Side-chain replacements in a minibinder for a Ruminococcus acyltransferase

The target is a phospholipid/glycerol acyltransferase domain-containing protein from Ruminococcus, and the sequence here may cover just one domain.

Target sequence: MKKENKLIYRGLRLIFKPLFHILFRPVIIGRENIPSDGAAVLAGNHKHAFDPIFVDVCTKRIVCTLAKKELHDGKFGFIFRGAGTIPVDLHSARNPDALDAAVRALKEGEIVNVSPEAKRNNTSELLLPFKFGAAVMSYRTGAPVIPYAISGKYKPFRGRVTIKIGSPVYPAGKDTDTINREIYNSVAELLMKIMPQDELKSKRFSSYDEWRTEYEKTS

The starting binder, 69 residues long: FEESFRELEDYLDREGMSPEAKRALMISYSLMALMMKEADEDEDGPTEEGRAEEEAALRYLAYYLALGQ

The predicted pose of the binder on its target:
């Protein structure tokens, strides 16, 4: 990310971070697992449009978030472009420009945030299948993947949101399927630890292998 | 949802925020709400609740932008 964009990003954080704390009073667990320097891929579940802001709140580091192309190019696009977001076409199975931009950011020592479910999970599934983007980014760059899980509701003054950040997944000696499996399992475990038990009982859990079997049948 | 704008105003007033700090935070919240509304519409399409939220956010944005003149 260019120096000018870093200044805009930090300026936005000075305003949005205190506002987020006032409105949602977040609970942040495992913040120390986000490295103080060096490249990393943050990857977690996605249930609300505010999730990327919550991730940004967890660290002083600049985080380059993969954002929907429509947001990046839309009427508020100048804010997203100024914040250093990386556009992703959620309607495409492949996003080579987004992947290349993320890899460049990681090679420059930056943090990239990605939602491998690739859409908001409004279903009865605890966790949707993970696309390979985070695993590919980690594989190509050597950067660890820092898994996280978000639970709770973004109700101003009335809700509480929780994020749990887990131990890094390291890519060395692993293929992308192994990396992606470890990311999925880590996010699922984190989510099970922070989701209220009543809500967790209402969710269906599908393992990584169950999702892989479904993918192979349809492709 | 319009209640959250009023609640933020009340909170900032109780904290003794300067008029300029309150203005900046209220503009920022209005923009945040509009950004999230745009994201919701791109994924789920327009809804009546979303339209009401957008209208409230636009009213608060216009009001606090005008105060800076």
């Amino acid at each position: 990310m260019k120096k000018e964009n870093k200044l805009i990003y930090r300026g936005l954080r000075l305003i949005f971070k205190p506002l987020f704390h006032i409105l949602f009073r977040p609970v942040i667990i495992g913040r120390e697992n986000i490295p103080s320097d060096g490249a990393a891929v943050l990857a977690g579940n996605h249930k609300h449009a505010f999730d990327p802001i919550f991730v940004d709140v967890c660290t002083k580091r600049i985080v380059c978030t993969l954002a929907k192309k429509e947001l990046h190019d839309g009427k508020f696009g100048f804010i997203f472009r100024g914040a250093g977001t990386i556009p992703v076409d959620l309607h495409s199975a492949r996003n080579p420009d987004a992947l290349d931009a993320a890899v460049r950011a990681l090679k420059e020592g930056e943090i990239v945030n990605v939602s491998p479910e690739a859409k908001r999970n409004n279903t009865s599934e605890l966790l949707l299948p993970f696309k390979f983007g985070a695993a590919v980014m980690s594989y190509r760059t050597g950067a660890p993947v820092i898994p996280y899980a978000i639970s709770g509701k973004y109700k101003p003054f009335r809700g509480r949101v929780t994020i749990k950040i887990g131990s890094p997944v390291y890519p060395a000696g692993k293929d992308t399927d192994t990396i992606n499996r470890e990311i999925y399992n880590s996010v699922a475990e984190l989510l099970m630890k922070i989701m209220p038990q009543d809500e967790l009982k209402s969710k269906r859990f599908s393992s990584y292998d169950e999702w892989r079997t479904e993918y192979e049948k349809t492709s | 949802f319009e209640e959250s704008f009023r609640e933020l105003e009340d909170y900032l007033d109780r904290e003794g925020m300067s008029p300029e700090a309150k203005r900046a935070l209220m503009i920022s919240y209005s923009l945040m709400a509009l950004m999230m509304k745009e994201a919701d519409e791109d994924e789920d399409g327009p809804t009546e609740e979303g339209r009401a939220e957008e209208e409230a956010a636009l009213r608060y944005l216009a009001y606090y932008l005008a105060l800076g003149q």

The site on the target has a hydrophobic stretch that includes Phe16, Leu19, Ile22, Leu23, Phe50, Leu71 and Phe76. Its loops also supply Phe157, His48 and the positively charged Lys75, Arg120 and Arg158, while a strand carries Lys68.

All structures and binding effects here are computed, not measured, and may be mistaken. Each mutant is made from and compared with the working design, the best variant so far.

1. What happens when the binder takes two replacements, glutamate 7 to arginine in helix 1 and methionine 32 to alanine in helix 2? Result: predicted affinity decreases. Glu7 formed a salt bridge with target Arg158, and Met32 nestled among target Phe16, Leu19, Phe50 and Ile53. The mutant cannot be placed reliably, and the charge reversal, the lost hydrophobic bulk or both could be responsible.

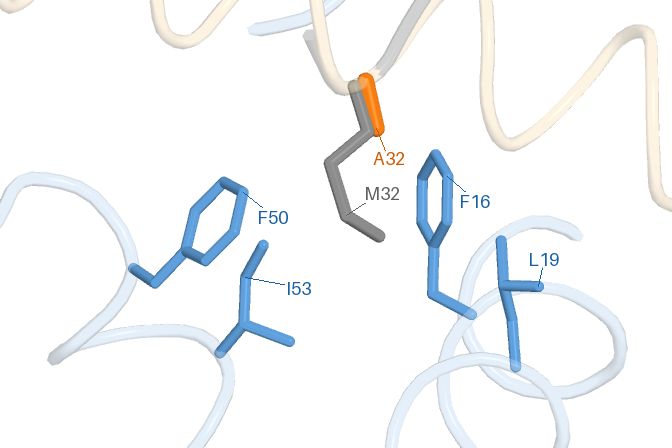
Methionine 32 to alanine, with the old side chain gray, the new one orange, and target Phe16, Leu19, Phe50 and Ile53 blue. These views use one predicted model apiece and draw its polar contacts as dashes; only those that persist from model to model count as bonds in the text.

2. Does changing leucine 31 to valine in helix 2 matter? Result: predicted binding is about the same, and the working design stays. Leu31 grazed target Phe76, and the valine grazes target Ile79, apparently trading one marginal contact for another.

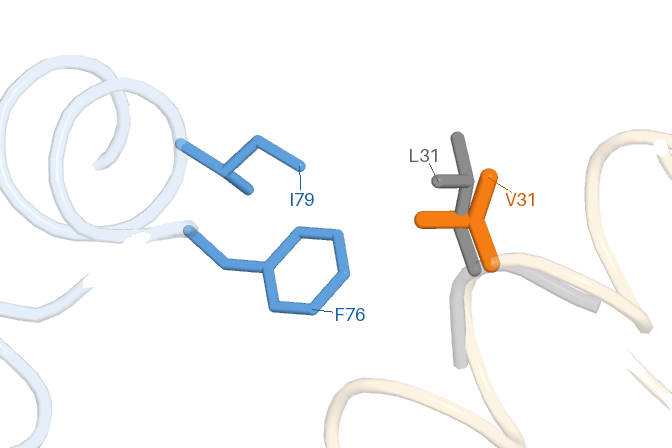
Leucine 31 to valine, beside target Phe76 and Ile79.

3. How does tyrosine 11 to glutamate in helix 1 fare? Result: the mutant is a far poorer predicted binder. The tyrosine ring lay against target Ile22 and Phe157. No dependable pose emerges for the mutant, but a carboxylate is probably ill suited to covering these nonpolar side chains.

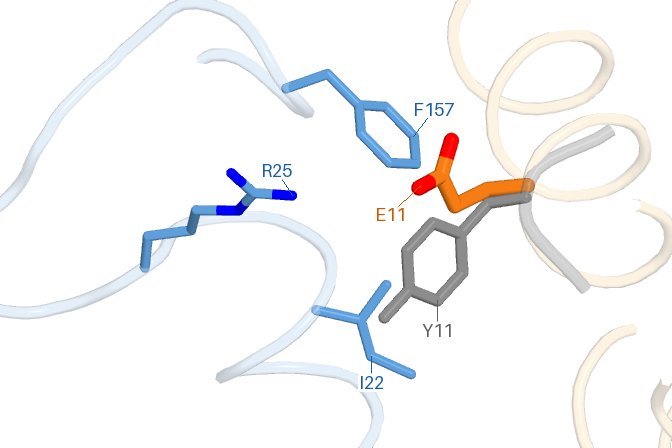
Tyrosine 11 to glutamate, overlaid on the working design's pose, with target Ile22, Arg25 and Phe157.

4. What about leucine 25 to valine in helix 2? Result: the mutant is less likely to bind, by the model. Leu25 only brushed target Ile15 and Leu19, and the mutant's placement is uncertain, so contacts explain little. Valine's weaker preference for helices may contribute.

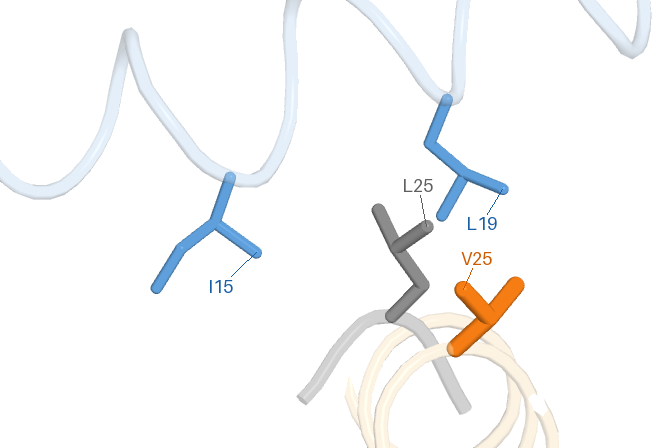
Leucine 25 to valine, near target Ile15 and Leu19.

5. What follows from aspartate 42 to histidine in helix 2? Result: predicted affinity is essentially unchanged, and the replacement is not kept. His42 preserves a backbone hydrogen bond to target Lys68 and adds packing against target Glu70 and Leu71. Elsewhere, binder Glu3 pairs with target Arg158, while binder Ser28 leaves target Phe16. The gains and the loss may offset each other.

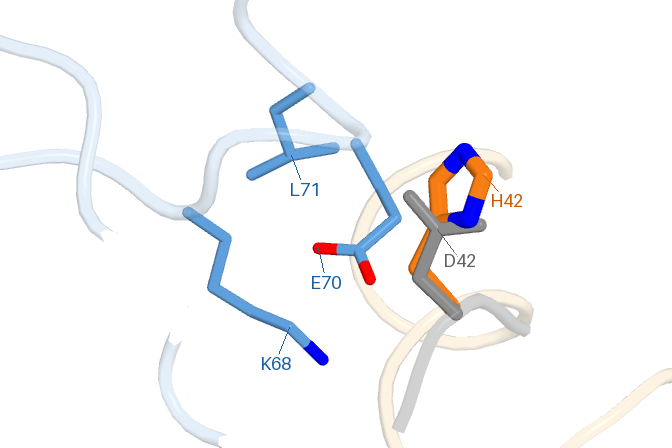
Aspartate 42 to histidine, with target Lys68, Glu70 and Leu71.

6. How do glutamate 7 to tryptophan in helix 1 and leucine 34 to proline in helix 2 act together? Result: the pair is predicted to diminish binding greatly. Glu7 met target Phe157 and Arg158, and Leu34 rested on target Phe76. The mutant has no trustworthy pose. Proline lacks the backbone hydrogen that helices rely on and may distort helix 2, though its effect cannot be separated from the tryptophan's.

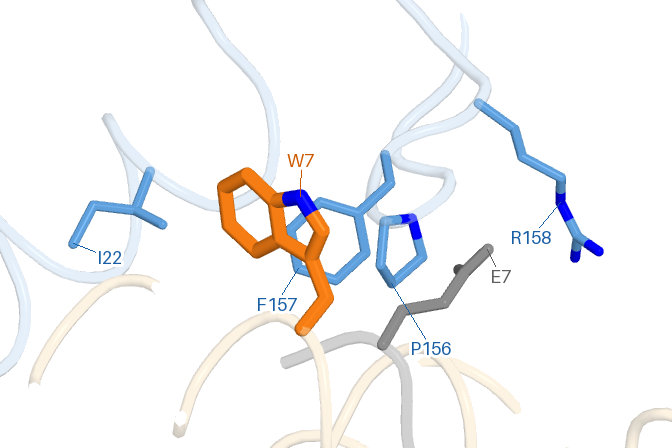
Glutamate 7 to tryptophan, with target Ile22, Pro156, Phe157 and Arg158.

7. What does methionine 36 to glutamate do in helix 2? Result: predicted affinity increases, and this mutant becomes the working design. Met36 lay against target Ala49 and Phe50. Glu36 still meets Phe50 and now both touches and hydrogen-bonds to target His48. That polar partnership seems to outweigh the loss of a salt bridge between binder Glu43 and target Arg120.

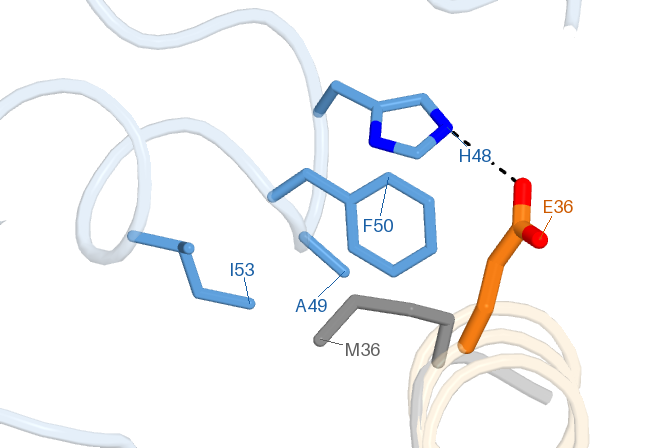
Methionine 36 to glutamate, among target His48, Ala49, Phe50 and Ile53.

8. What comes of tyrosine 29 to methionine with methionine 35 to valine, both in helix 2? Result: by the model, the mutant is much less likely to bind. Tyr29 covered target Leu19 and Leu23, while Met35 reached target Ile79 and Phe80. The new contacts cannot be assigned with confidence. Both replacements are hydrophobic, which suggests that shape and reach matter at one or both positions.

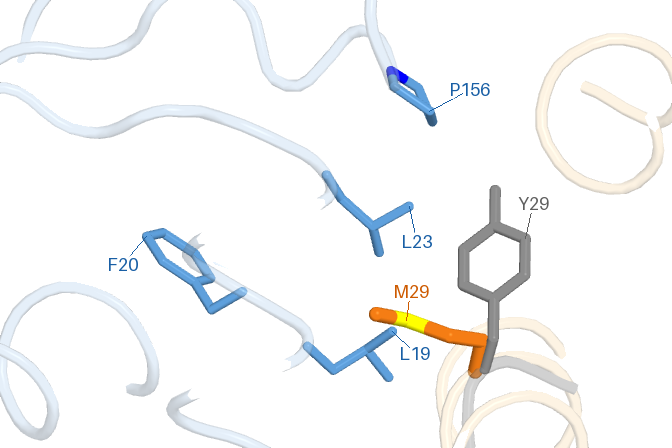
Tyrosine 29 to methionine, overlaid on the working design's pose, with target Leu19, Phe20, Leu23 and Pro156.

9. How does helix 2 respond to glutamate 38 to alanine plus aspartate 42 to valine? Result: the pair is predicted to boost binding, and both join Glu36 in the working design. Asp42 formed a salt bridge with target Lys68 but sat near the like-charged target Glu70. Val42 instead packs against target Glu70 and Leu71, plausibly easing repulsion. Ala38 only skims target Leu71 and Phe76, where Glu38 made fuller contact. Binder Glu41 also gains a salt bridge to target Lys75, and binder Glu43 a hydrogen bond to the backbone of target Arg120. Neither replacement can be credited alone.

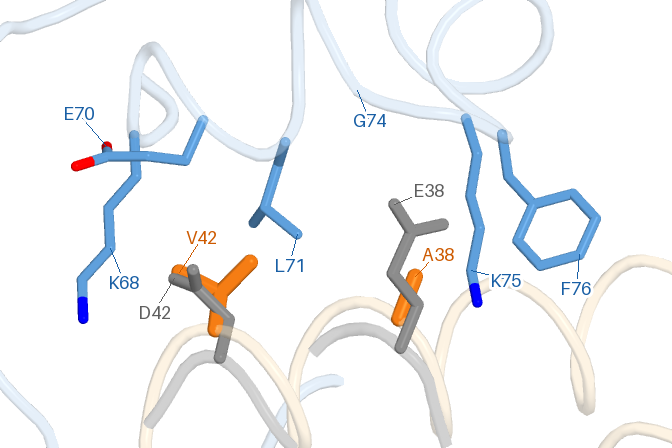
Aspartate 42 to valine and glutamate 38 to alanine, with target Lys68, Glu70, Leu71, Lys75 and Phe76.

10. What is the effect of glutamate 54 to aspartate in helix 3? Result: the mutant is a poorer predicted binder. Both acids form a salt bridge with target Lys75, but only glutamate also leans on target Phe76. Its extra methylene group appears to supply useful packing.

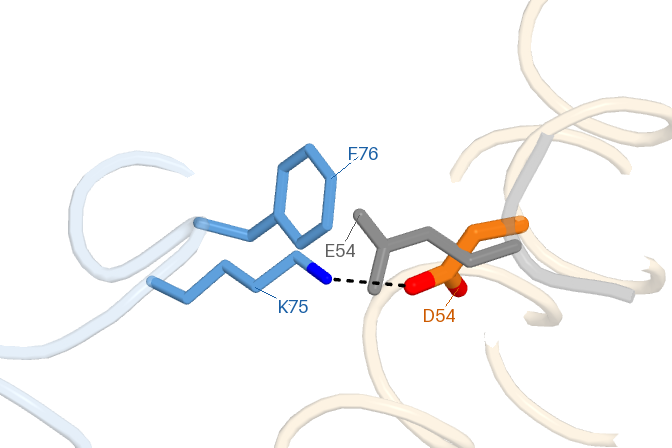
Glutamate 54 to aspartate, beside target Lys75 and Phe76.

11. What if tyrosine 29 to alanine in helix 2 accompanies glutamate 54 to lysine in helix 3? Result: predicted affinity decreases sharply. Ala29 loses target Leu23 and hardly reaches target Leu19. Lys54 gives up target Phe76 and sets a positive charge beside target Lys75, which loses its salt bridges to binder positions 54 and 41. Lost packing and repulsion may both contribute.

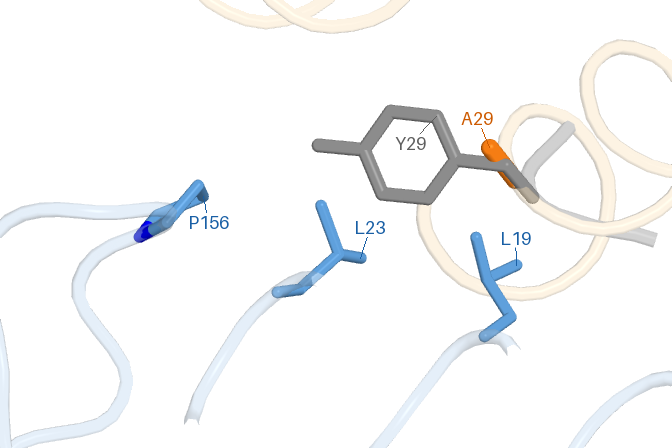
Tyrosine 29 to alanine, with target Leu19, Leu23 and Pro156.

12. How does leucine 8 to tryptophan in helix 1 turn out? Result: it is predicted to diminish binding greatly. Leu8 fitted against target Leu19 and Phe157. Trp8 keeps both and adds target Ile22 and Leu23, but binder Leu25 loses its hold on target Leu19. The large ring may disturb the neighboring fit despite touching more of the target.

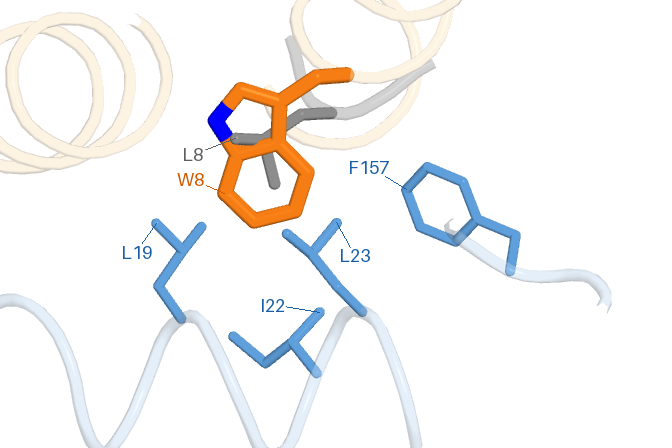
Leucine 8 to tryptophan, among target Leu19, Ile22, Leu23 and Phe157.

13. What happens with serine 28 to asparagine in helix 2? Result: predicted affinity decreases. Ser28 sat against target Phe16, whereas Asn28 also presses on target Ile15 and Leu19. A larger polar group probably fits poorly among side chains that offer it no hydrogen bonds.

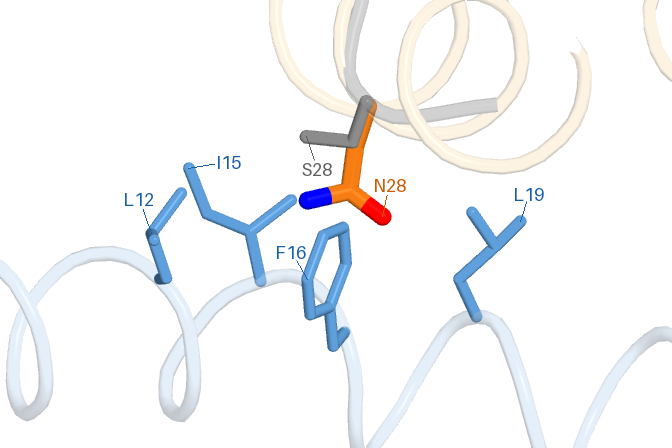
Serine 28 to asparagine, with target Leu12, Ile15, Phe16 and Leu19.

14. What does glutamate 43 to aspartate bring to helix 2? Result: predicted binding holds about level, so Glu43 stays. Asp43 retains the salt bridge to target Lys68 and exchanges a hydrogen bond to the backbone of target Arg120 for a salt bridge with its side chain. Binder Asp44 pairs with that arginine too. These basic residues seem to accept either acid.

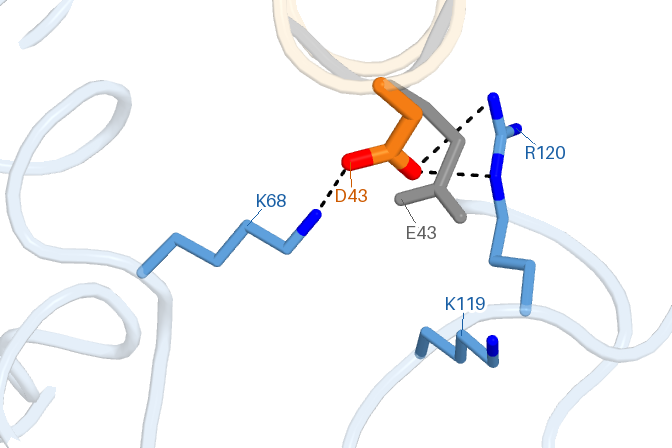
Glutamate 43 to aspartate, near target Lys68, Lys119 and Arg120.

15. How does serine 28 to glycine in helix 2 compare? Result: the mutant is a better predicted binder and becomes the working design. Where serine rested on target Phe16, Gly28 makes only glancing contact with target Ile15, Phe16 and Leu19, and binder Leu31 now settles against Phe16. Removing the polar side chain may let the hydrophobic surfaces fit together better, consistent with asparagine's opposite effect.

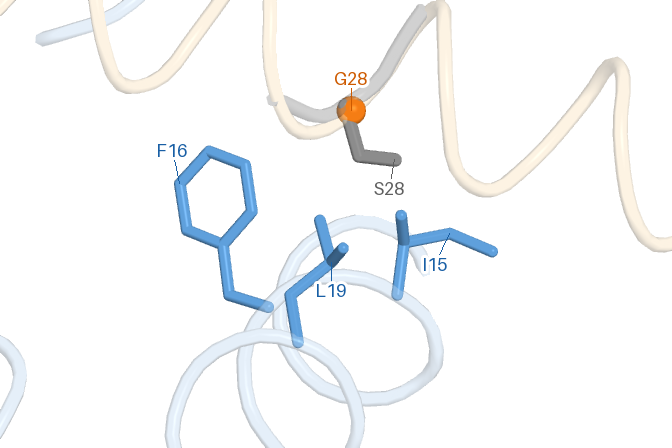
Serine 28 to glycine, facing target Ile15, Phe16 and Leu19.

16. What about glutamate 36 to phenylalanine in helix 2? Result: the model makes this mutant far less likely to bind. Phe36 touches target Ala49, Phe50 and Ile53 but forfeits the hydrogen bond to target His48, and binder Leu31 comes off target Phe16. Glutamate outranks both methionine and phenylalanine here, suggesting that a partner for the histidine is worth more than nonpolar bulk.

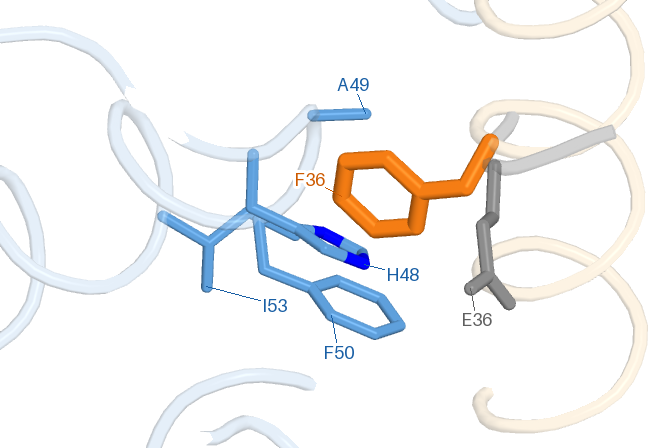
Glutamate 36 to phenylalanine, among target His48, Ala49, Phe50 and Ile53.

The best design of the series is mutant 15, a far better predicted binder than the start. It carries serine 28 to glycine, methionine 36 to glutamate, glutamate 38 to alanine and aspartate 42 to valine.

Final sequence: FEESFRELEDYLDREGMSPEAKRALMIGYSLMALMEKAADEVEDGPTEEGRAEEEAALRYLAYYLALGQ

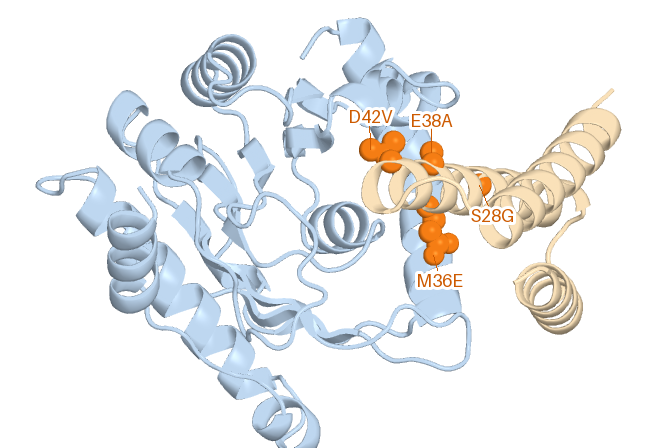
The final complex, with the target pale blue, the binder pale orange and the side chains that differ from the start as orange spheres.

For this target, the predictions favor a closely fitted hydrophobic face. Binder Leu8 and Tyr11 cover target Phe157, binder Leu25, Tyr29 and Met32 gather around target Leu19, and binder Leu31, Leu34 and Met35 between them meet target Phe16, Phe76, Ile79 and Phe80. The evidence is most direct for binder Leu8, Tyr11 and Leu25, since positions 29, 32, 34 and 35 change only in double mutants. Within this face, position 28 does best as glycine.

Around it, the predictions favor binder Glu36 for target His48, binder Glu54 to reach both target Lys75 and Phe76, and either acid at position 43 for target Lys68 and Arg120. Binder Ala38 and Val42, taken together, are preferred to two acids near target Glu70 and Leu71. The predictions argue against tryptophan at binder position 8, an acid at 11, valine at 25, a larger polar group at 28, a nonpolar ring at 36 and a shorter acid at 54. Less directly, they also disfavor proline in helix 2 and positive charges facing target Lys75 or Arg158.